# Nanobody design against the cell shape determination protein CcmA

Target, CcmA from Thermohalobacteraceae (possibly a single domain): MSKSKSLMVLEKNALFQGTLNASGDIKINGIFKGDIYSANNVYISSTGKIIGNVEADNIIINGEVNGNIKAKTKIHLTENSILTGDIITKKFIIDRGAFFNGKCKRIN

Starting nanobody: EVQLVESGGGLVQTGDSLRLSCAASGSNISLYTSAWFRQAPGKQRELVARVGPSGSKNYADFAKVRFTISRDTAKQTVYLQMSSLRPEDTAVYYCAVNYNNENYWGQGTQVTVSS

Co-folded model of the target and the binder:
Amino acid sequence: MSKSKSLMVLEKNALFQGTLNASGDIKINGIFKGDIYSANNVYISSTGKIIGNVEADNIIINGEVNGNIKAKTKIHLTENSILTGDIITKKFIIDRGAFFNGKCKRIN
Amino acid sequence: EVQLVESGGGLVQTGDSLRLSCAASGSNISLYTSAWFRQAPGKQRELVARVGPSGSKNYADFAKVRFTISRDTAKQTVYLQMSSLRPEDTAVYYCAVNYNNENYWGQGTQVTVSS
């Protein structure tokens, strides 16, 4: 079975509005307004900002997300990141300086 | 246990200044990241400003010019000085800290800016 798909990157200073659905990894360095779906991982860098919902296997947040997040495996708020919205995930990690505001539902 | 109590909110007019205070107990605020968030009716809670253990500060774009976060470690208090207030600044303002990889939130203080 195909194991790897293309990496899609929204670069710093870019703004996209719409729905992004990818089978591979997605990296957001700019501003994304709308919904993101990945069969694999989503990375929001320190310059990245999401306004909308994100669904993926693992979601690693270094920037800001405002919306509802579902990760099959893990949501990780790295240092100084901000997440506002409700989450559904198996594992939730919040690092030093990060802030989460919302409801968390754990899945087994 | 960290406990946070906000005060200083109220009804003010456009153009006024207001200082919010957040009294922290149960730990030393110099050891953790402190922040102010706000939530307007019908909106999600958003960062206003934060200050880390090193004293490094970050502001939301709307706050960069008009608001200042500070802290007084002797009084274990975090402040938000707000100036040139506008009706869109109307919200419940929440004090928050990240300590030992956990978030603690206050109950909030209402700021209402009349036009």

The site combined target strand residues, including Ile82, Thr84 and Phe99, with loops around Asn80 and Asp95–Ala98. Binder Thr33, Ala35, Phe37, Ala96, Asn98 and Asn103 surrounded target Phe99. Numbering is sequential along each chain, with no antibody scheme.

All structures and outcomes were computed, so every statement about binding is a prediction, not a measurement. Each round modified the reference, the best design up to then.

## Round 1

Asn101→Asp + Asn103→Ser altered CDR3. Asn101 had grazed target Ile94, Asp95 and Arg96, while Asn103 had hydrogen-bonded to the target backbone at Ala98 and Phe100 and rested on Phe99. Under these substitutions, predicted affinity fell sharply, and the starting design remained the reference. No reliable pose emerged. Serine may have been too short to bridge both backbone sites.

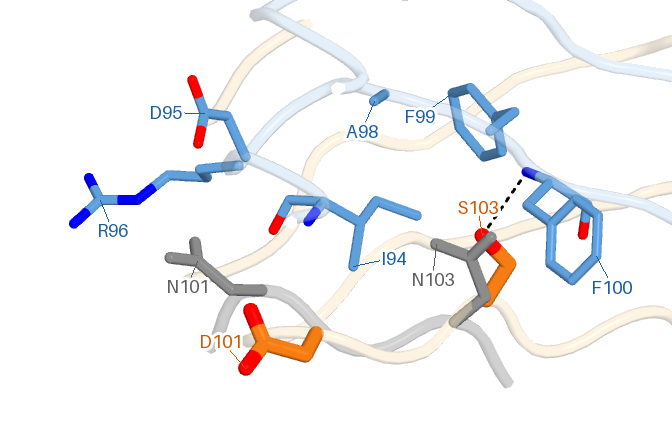
Asn101→Asp + Asn103→Ser near target Asp95, Ala98 and Phe100, with old side chains gray, new ones orange and target residues blue. Throughout, dashed lines are the polar contacts of just the one model drawn; the description keeps to bonds found in a majority of the models.

## Round 2

Thr33→Ser + Ala35→Ile changed two CDR1 residues lying against target Phe99, with Thr33 also touching Gly97. With this pair, the modeled binder gripped the target far worse, and it was dropped. Its placement was uncertain. Isoleucine may have crowded the ring, while serine gave up a methyl group.

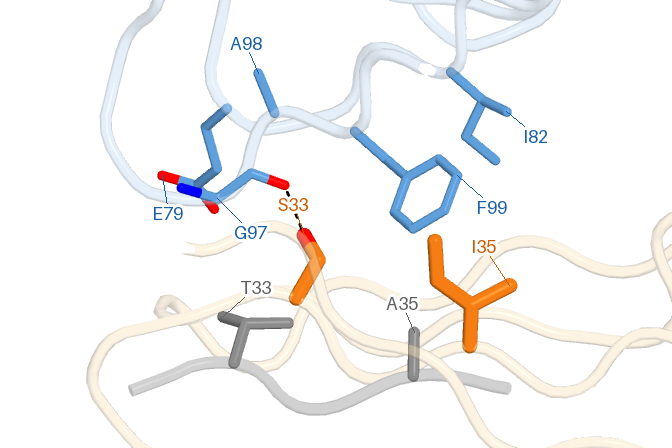
Thr33→Ser + Ala35→Ile beside target Gly97 and Phe99.

## Round 3

Asn101→Ser + Asn103→Thr replaced the light contact near target Asp95 and the amide bonded to Ala98 and Phe100. The pair was predicted to be strongly unfavorable for binding and was discarded. The model settled on no pose. A short hydroxyl side chain probably could not replace an amide, which donates and accepts hydrogen bonds through separate atoms.

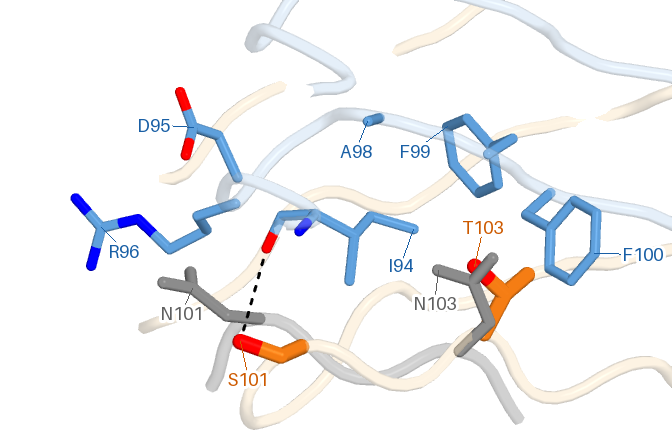
Asn101→Ser + Asn103→Thr near target Asp95, Ala98 and Phe100.

## Round 4

Arg50→His + Asn103→Ile was applied next. In CDR2, Arg50 had lain against target Asn80 and hydrogen-bonded to its backbone, while Asn103 had held Ala98 and Phe100. The predicted outcome was a steep decline, and the reference stood. No dependable complex was found, plausibly because histidine lacks arginine's reach and isoleucine's side chain cannot hydrogen-bond.

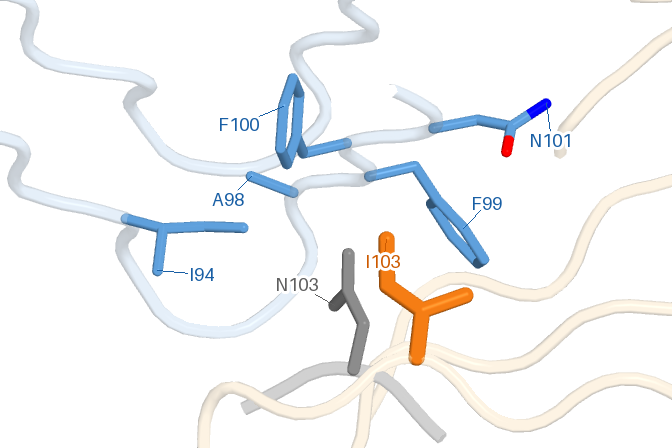
Asn103→Ile beside target Ala98, Phe99 and Phe100.

## Round 5

Arg50→Tyr + Asn101→Arg replaced the partner of target Asn80 and the residue brushing Ile94–Arg96. This likely made a far looser binder than the reference, and it was not kept. Docking was unresolved. A rigid ring may have missed the Asn80 backbone, or Arg101 may have been repelled by target Arg96.

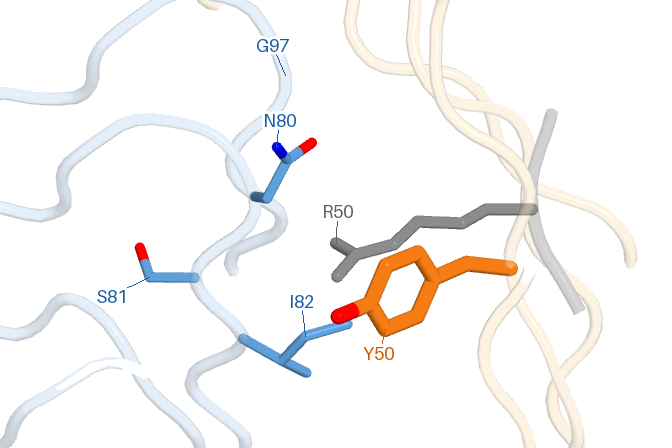
Arg50→Tyr near target Asn80 and Ile82.

## Round 6

Thr33→Val + Arg50→Tyr changed residues touching target Gly97 and Phe99, and Asn80, respectively. Much weaker binding was computed, so the reference stayed. The pose was again uncertain. Valine nearly matches threonine in shape, which pointed toward the lost arginine, although the missing hydroxyl could also have mattered.

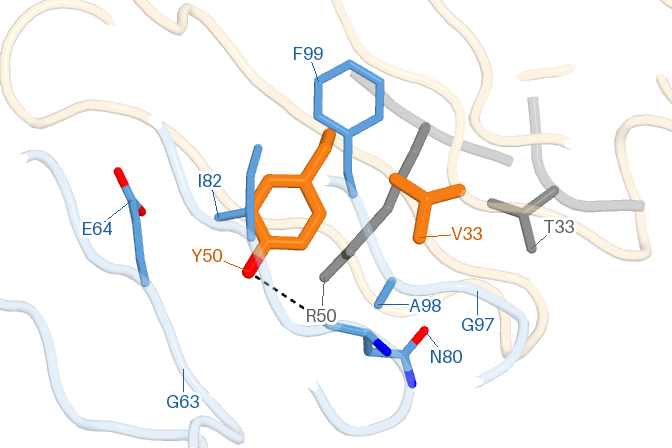
Thr33→Val + Arg50→Tyr near target Asn80, Gly97 and Phe99.

## Round 7

Val97→Lys + Asn103→Trp replaced a CDR3 valine that just reached target Phe99 and the asparagine bonded on either side of that residue. Predicted affinity moved far downward, and both were rejected. No trustworthy pose resulted. The added bulk probably fitted poorly around the ring, and tryptophan could not copy the amide's bonding.

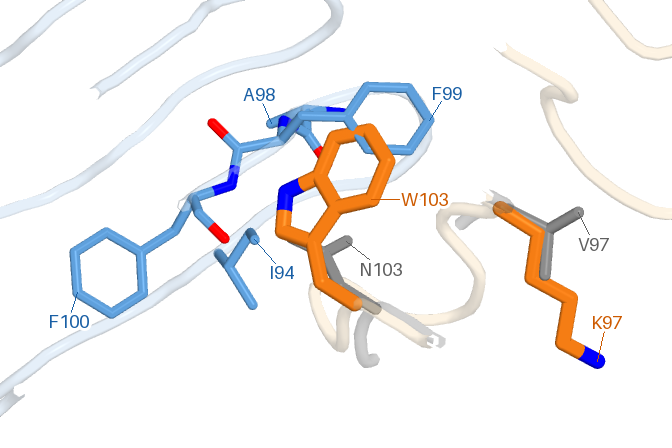
Val97→Lys + Asn103→Trp laid onto the earlier design's pose, near target Phe99 and Phe100.

## Round 8

Ala35→Asn + Asn103→Arg changed two neighbors of target Phe99, the latter also bonded to the adjacent backbone. The binder was modeled to grip much worse, and neither was retained. It could not be placed with confidence. Larger polar groups may have been hard to bury against an aromatic ring.

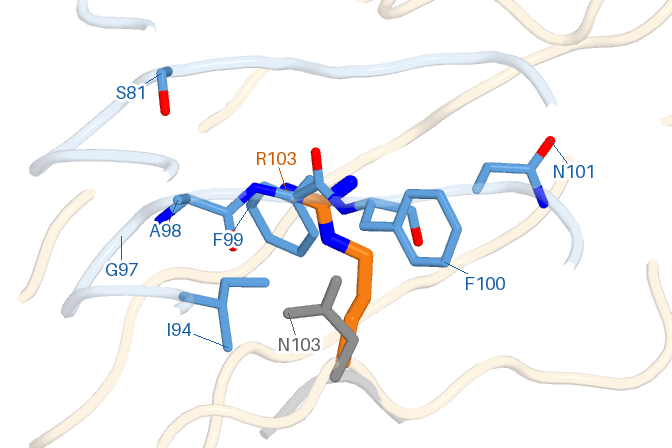
Ala35→Asn + Asn103→Arg laid onto the earlier design's pose, showing Arg103 near target Ala98–Phe100.

## Round 9

Arg50→Ala + Val97→Met replaced the contact with target Asn80 and a marginal one with Phe99. This was computed to be very unfavorable, leaving the reference unchanged. No clear binding mode appeared. Alanine could not supply arginine's hydrogen bond, though the longer methionine may have shared the blame.

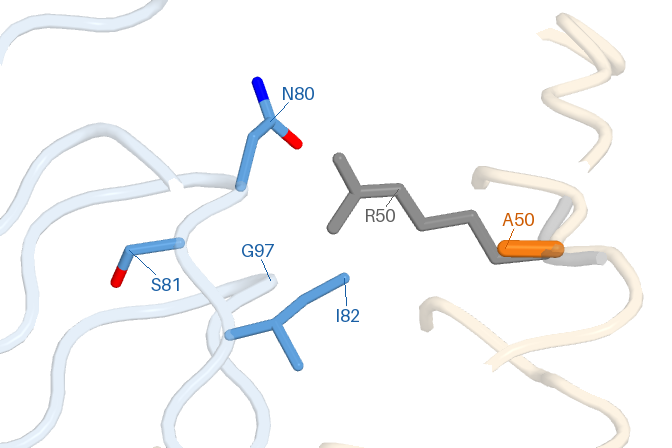
Arg50→Ala near target Asn80 and Ile82.

## Round 10

Asn98→Gln + Asn101→Thr was introduced into CDR3. Asn98 had bonded to the target backbone at Asp95 and Ala98 and nestled against Arg96, Gly97 and Phe99, while Asn101 had skimmed the same loop. The predicted result was a large decline, and the pair was set aside. The pose was indeterminate. Glutamine's extra methylene may have pushed the amide out of register.

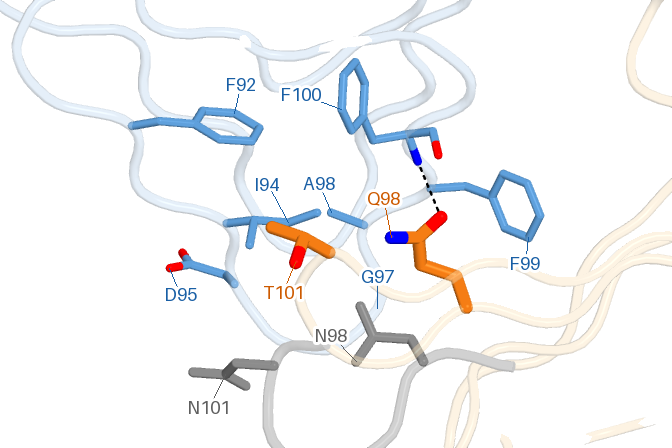
Asn98→Gln + Asn101→Thr beside target Asp95, Ala98 and Phe99.

## Round 11

Ala35→Phe + Val97→Tyr replaced one residue resting on target Phe99 and another only grazing it. The binder likely became far looser, so the starting design was still the reference. No convincing complex formed. Aromatic rings can pack well together, but these positions probably lacked the room.

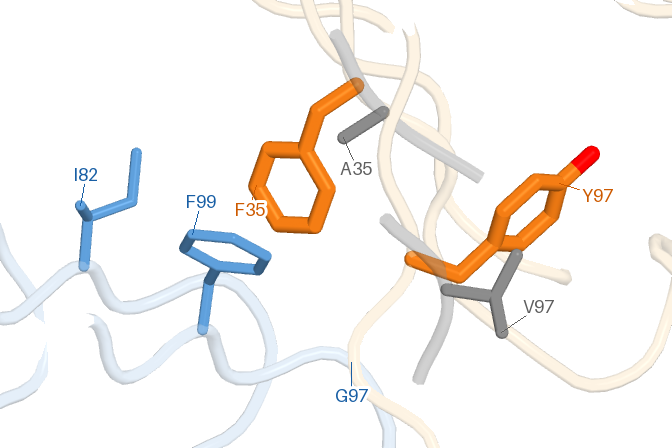
Ala35→Phe + Val97→Tyr near target Ile82 and Phe99.

## Round 12

Gly52→Arg + Tyr99→Glu changed CDR2 and CDR3 residues with no consistent target contact. Tighter binding was computed, and this design became the reference. Arg52 hydrogen-bonded to target Asn80, while Glu99 made no lasting contact. Binder Asn101 gained a bond to the target's Ile94 backbone, and Thr33 lost touch with Gly97. Arginine's reach plausibly reinforced the hold on Asn80, but neither substitution was tested alone.

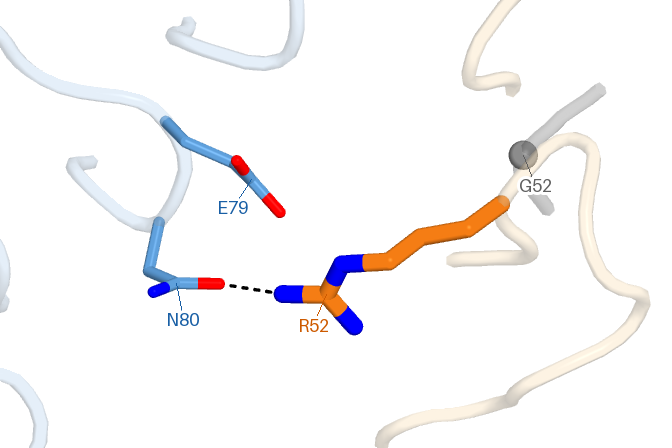
Gly52→Arg beside target Glu79 and Asn80.

## Round 13

Arg50→Phe + Arg52→Leu replaced both arginines bonded to target Asn80. Predicted affinity dropped steeply, and the round 12 design remained the reference. The variant had no credible pose. Neither hydrophobic side chain could donate a hydrogen bond, which probably left this polar loop unanchored.

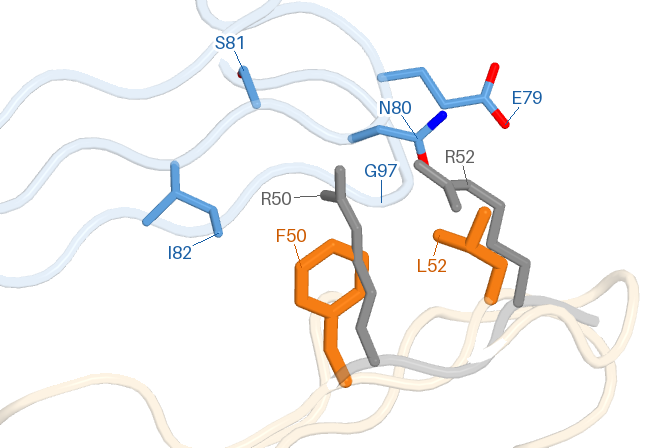
Arg50→Phe + Arg52→Leu near target Glu79 and Asn80.

## Round 14

Asn28→Thr + Glu102→Arg changed CDR1 and CDR3 positions that did not regularly touch the target. With this pair, the binder was predicted to grip better, and it took over as the reference. Neither new residue made a steady contact, so the contacts did not explain the gain.

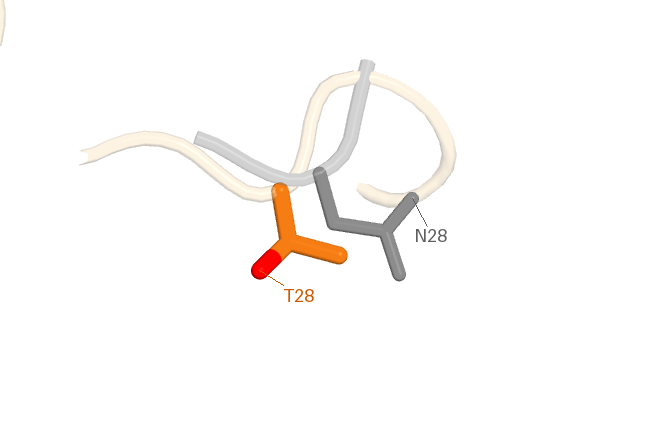
Asn28→Thr, with no target residue close enough to draw.

## Round 15

Leu31→Gln + Ser54→Asp altered CDR1 and CDR2 residues lacking persistent target contacts. The pair was predicted to be favorable for binding and was carried forward. Neither new side chain engaged the target steadily, but binder Asn101 gained a hydrogen bond to the backbone of target Arg96. An indirect adjustment of the loops was a possible cause.

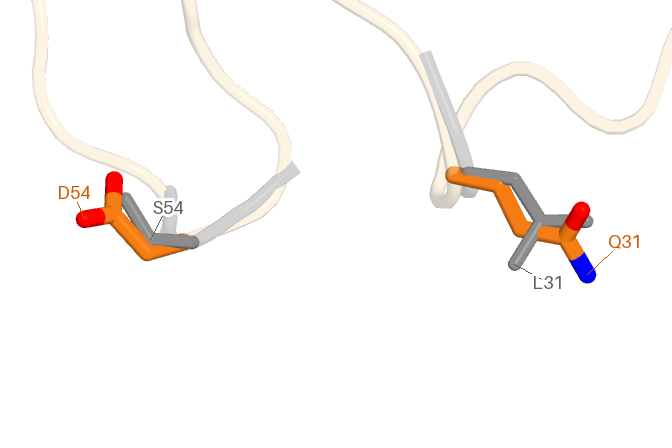
Leu31→Gln + Ser54→Asp, with no target residue close enough to draw.

## Round 16

Asn98→Thr + Asn103→Thr was made in CDR3. By then, Asn98 bonded to the target backbone at Asp95, Gly97 and Ala98, and Asn103 at Ala98 and Phe100, with both touching Phe99. The predicted outcome was a decline, and the reference was kept.

Thr98 retained only the Ala98 bond and leaned on target Ile94, while Thr103 retained only the Phe100 bond. Binder Gln31 gained a backbone bond with target Arg96, and binder Asn101 bonded to the Phe92 backbone but left Asp95. Framework Gln44 and Arg45 lost their hold on target Thr84. The threonines apparently reproduced only part of the amide network and let the binder shift.

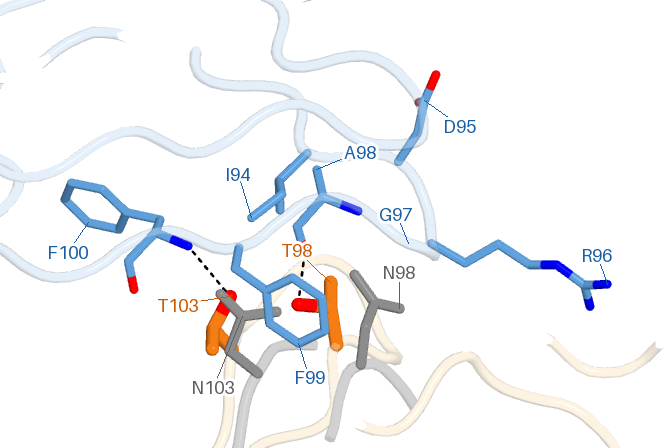
Asn98→Thr + Asn103→Thr along target Ile94–Phe100.

## The resulting design

The best design, from round 15: EVQLVESGGGLVQTGDSLRLSCAASGSTISQYTSAWFRQAPGKQRELVARVRPDGSKNYADFAKVRFTISRDTAKQTVYLQMSSLRPEDTAVYYCAVNENNRNYWGQGTQVTVSS

It carried Asn28→Thr + Leu31→Gln + Gly52→Arg + Ser54→Asp + Tyr99→Glu + Glu102→Arg. Its predicted binding was far better than the start's, with moderate confidence in the modeled interface.

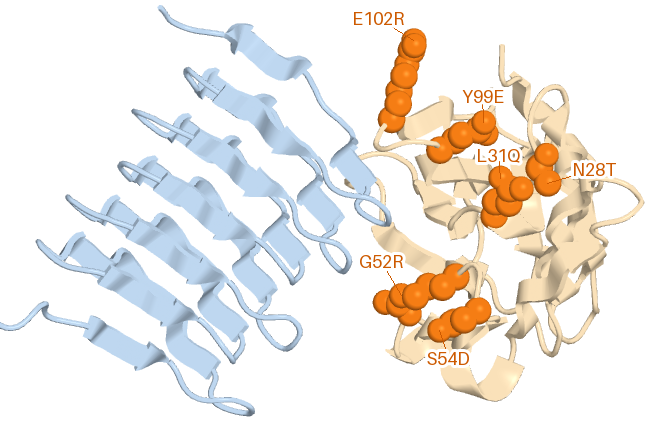
The final complex, with the target pale blue, the binder pale orange and side chains differing from the start as orange spheres.

## What this target wants

The predictions favored a snug enclosure for target Phe99, with small binder residues (Thr33, Ala35, Ala96 and nearby Val97) alongside Phe37. They favored asparagines at binder positions 98, 101 and 103 to bond with the target backbone from Asp95 to Phe100, and long hydrogen-bond donors, Arg50 and Arg52, at target Asn80. The untested framework contacts persisted: Leu47 on target Ile82, Gln44 on Asn66 and Thr84, Arg45 on Thr84 and Asn101, and Trp105 on target Asn101.

Predicted gains all came from changing positions that had lacked steady contacts. The changes to avoid were enlarging binder residues 35 or 97 and replacing the CDR3 asparagines 98, 101 and 103 or the arginines at 50 and 52. Because substitutions always came in pairs, each single-position preference remained an inference.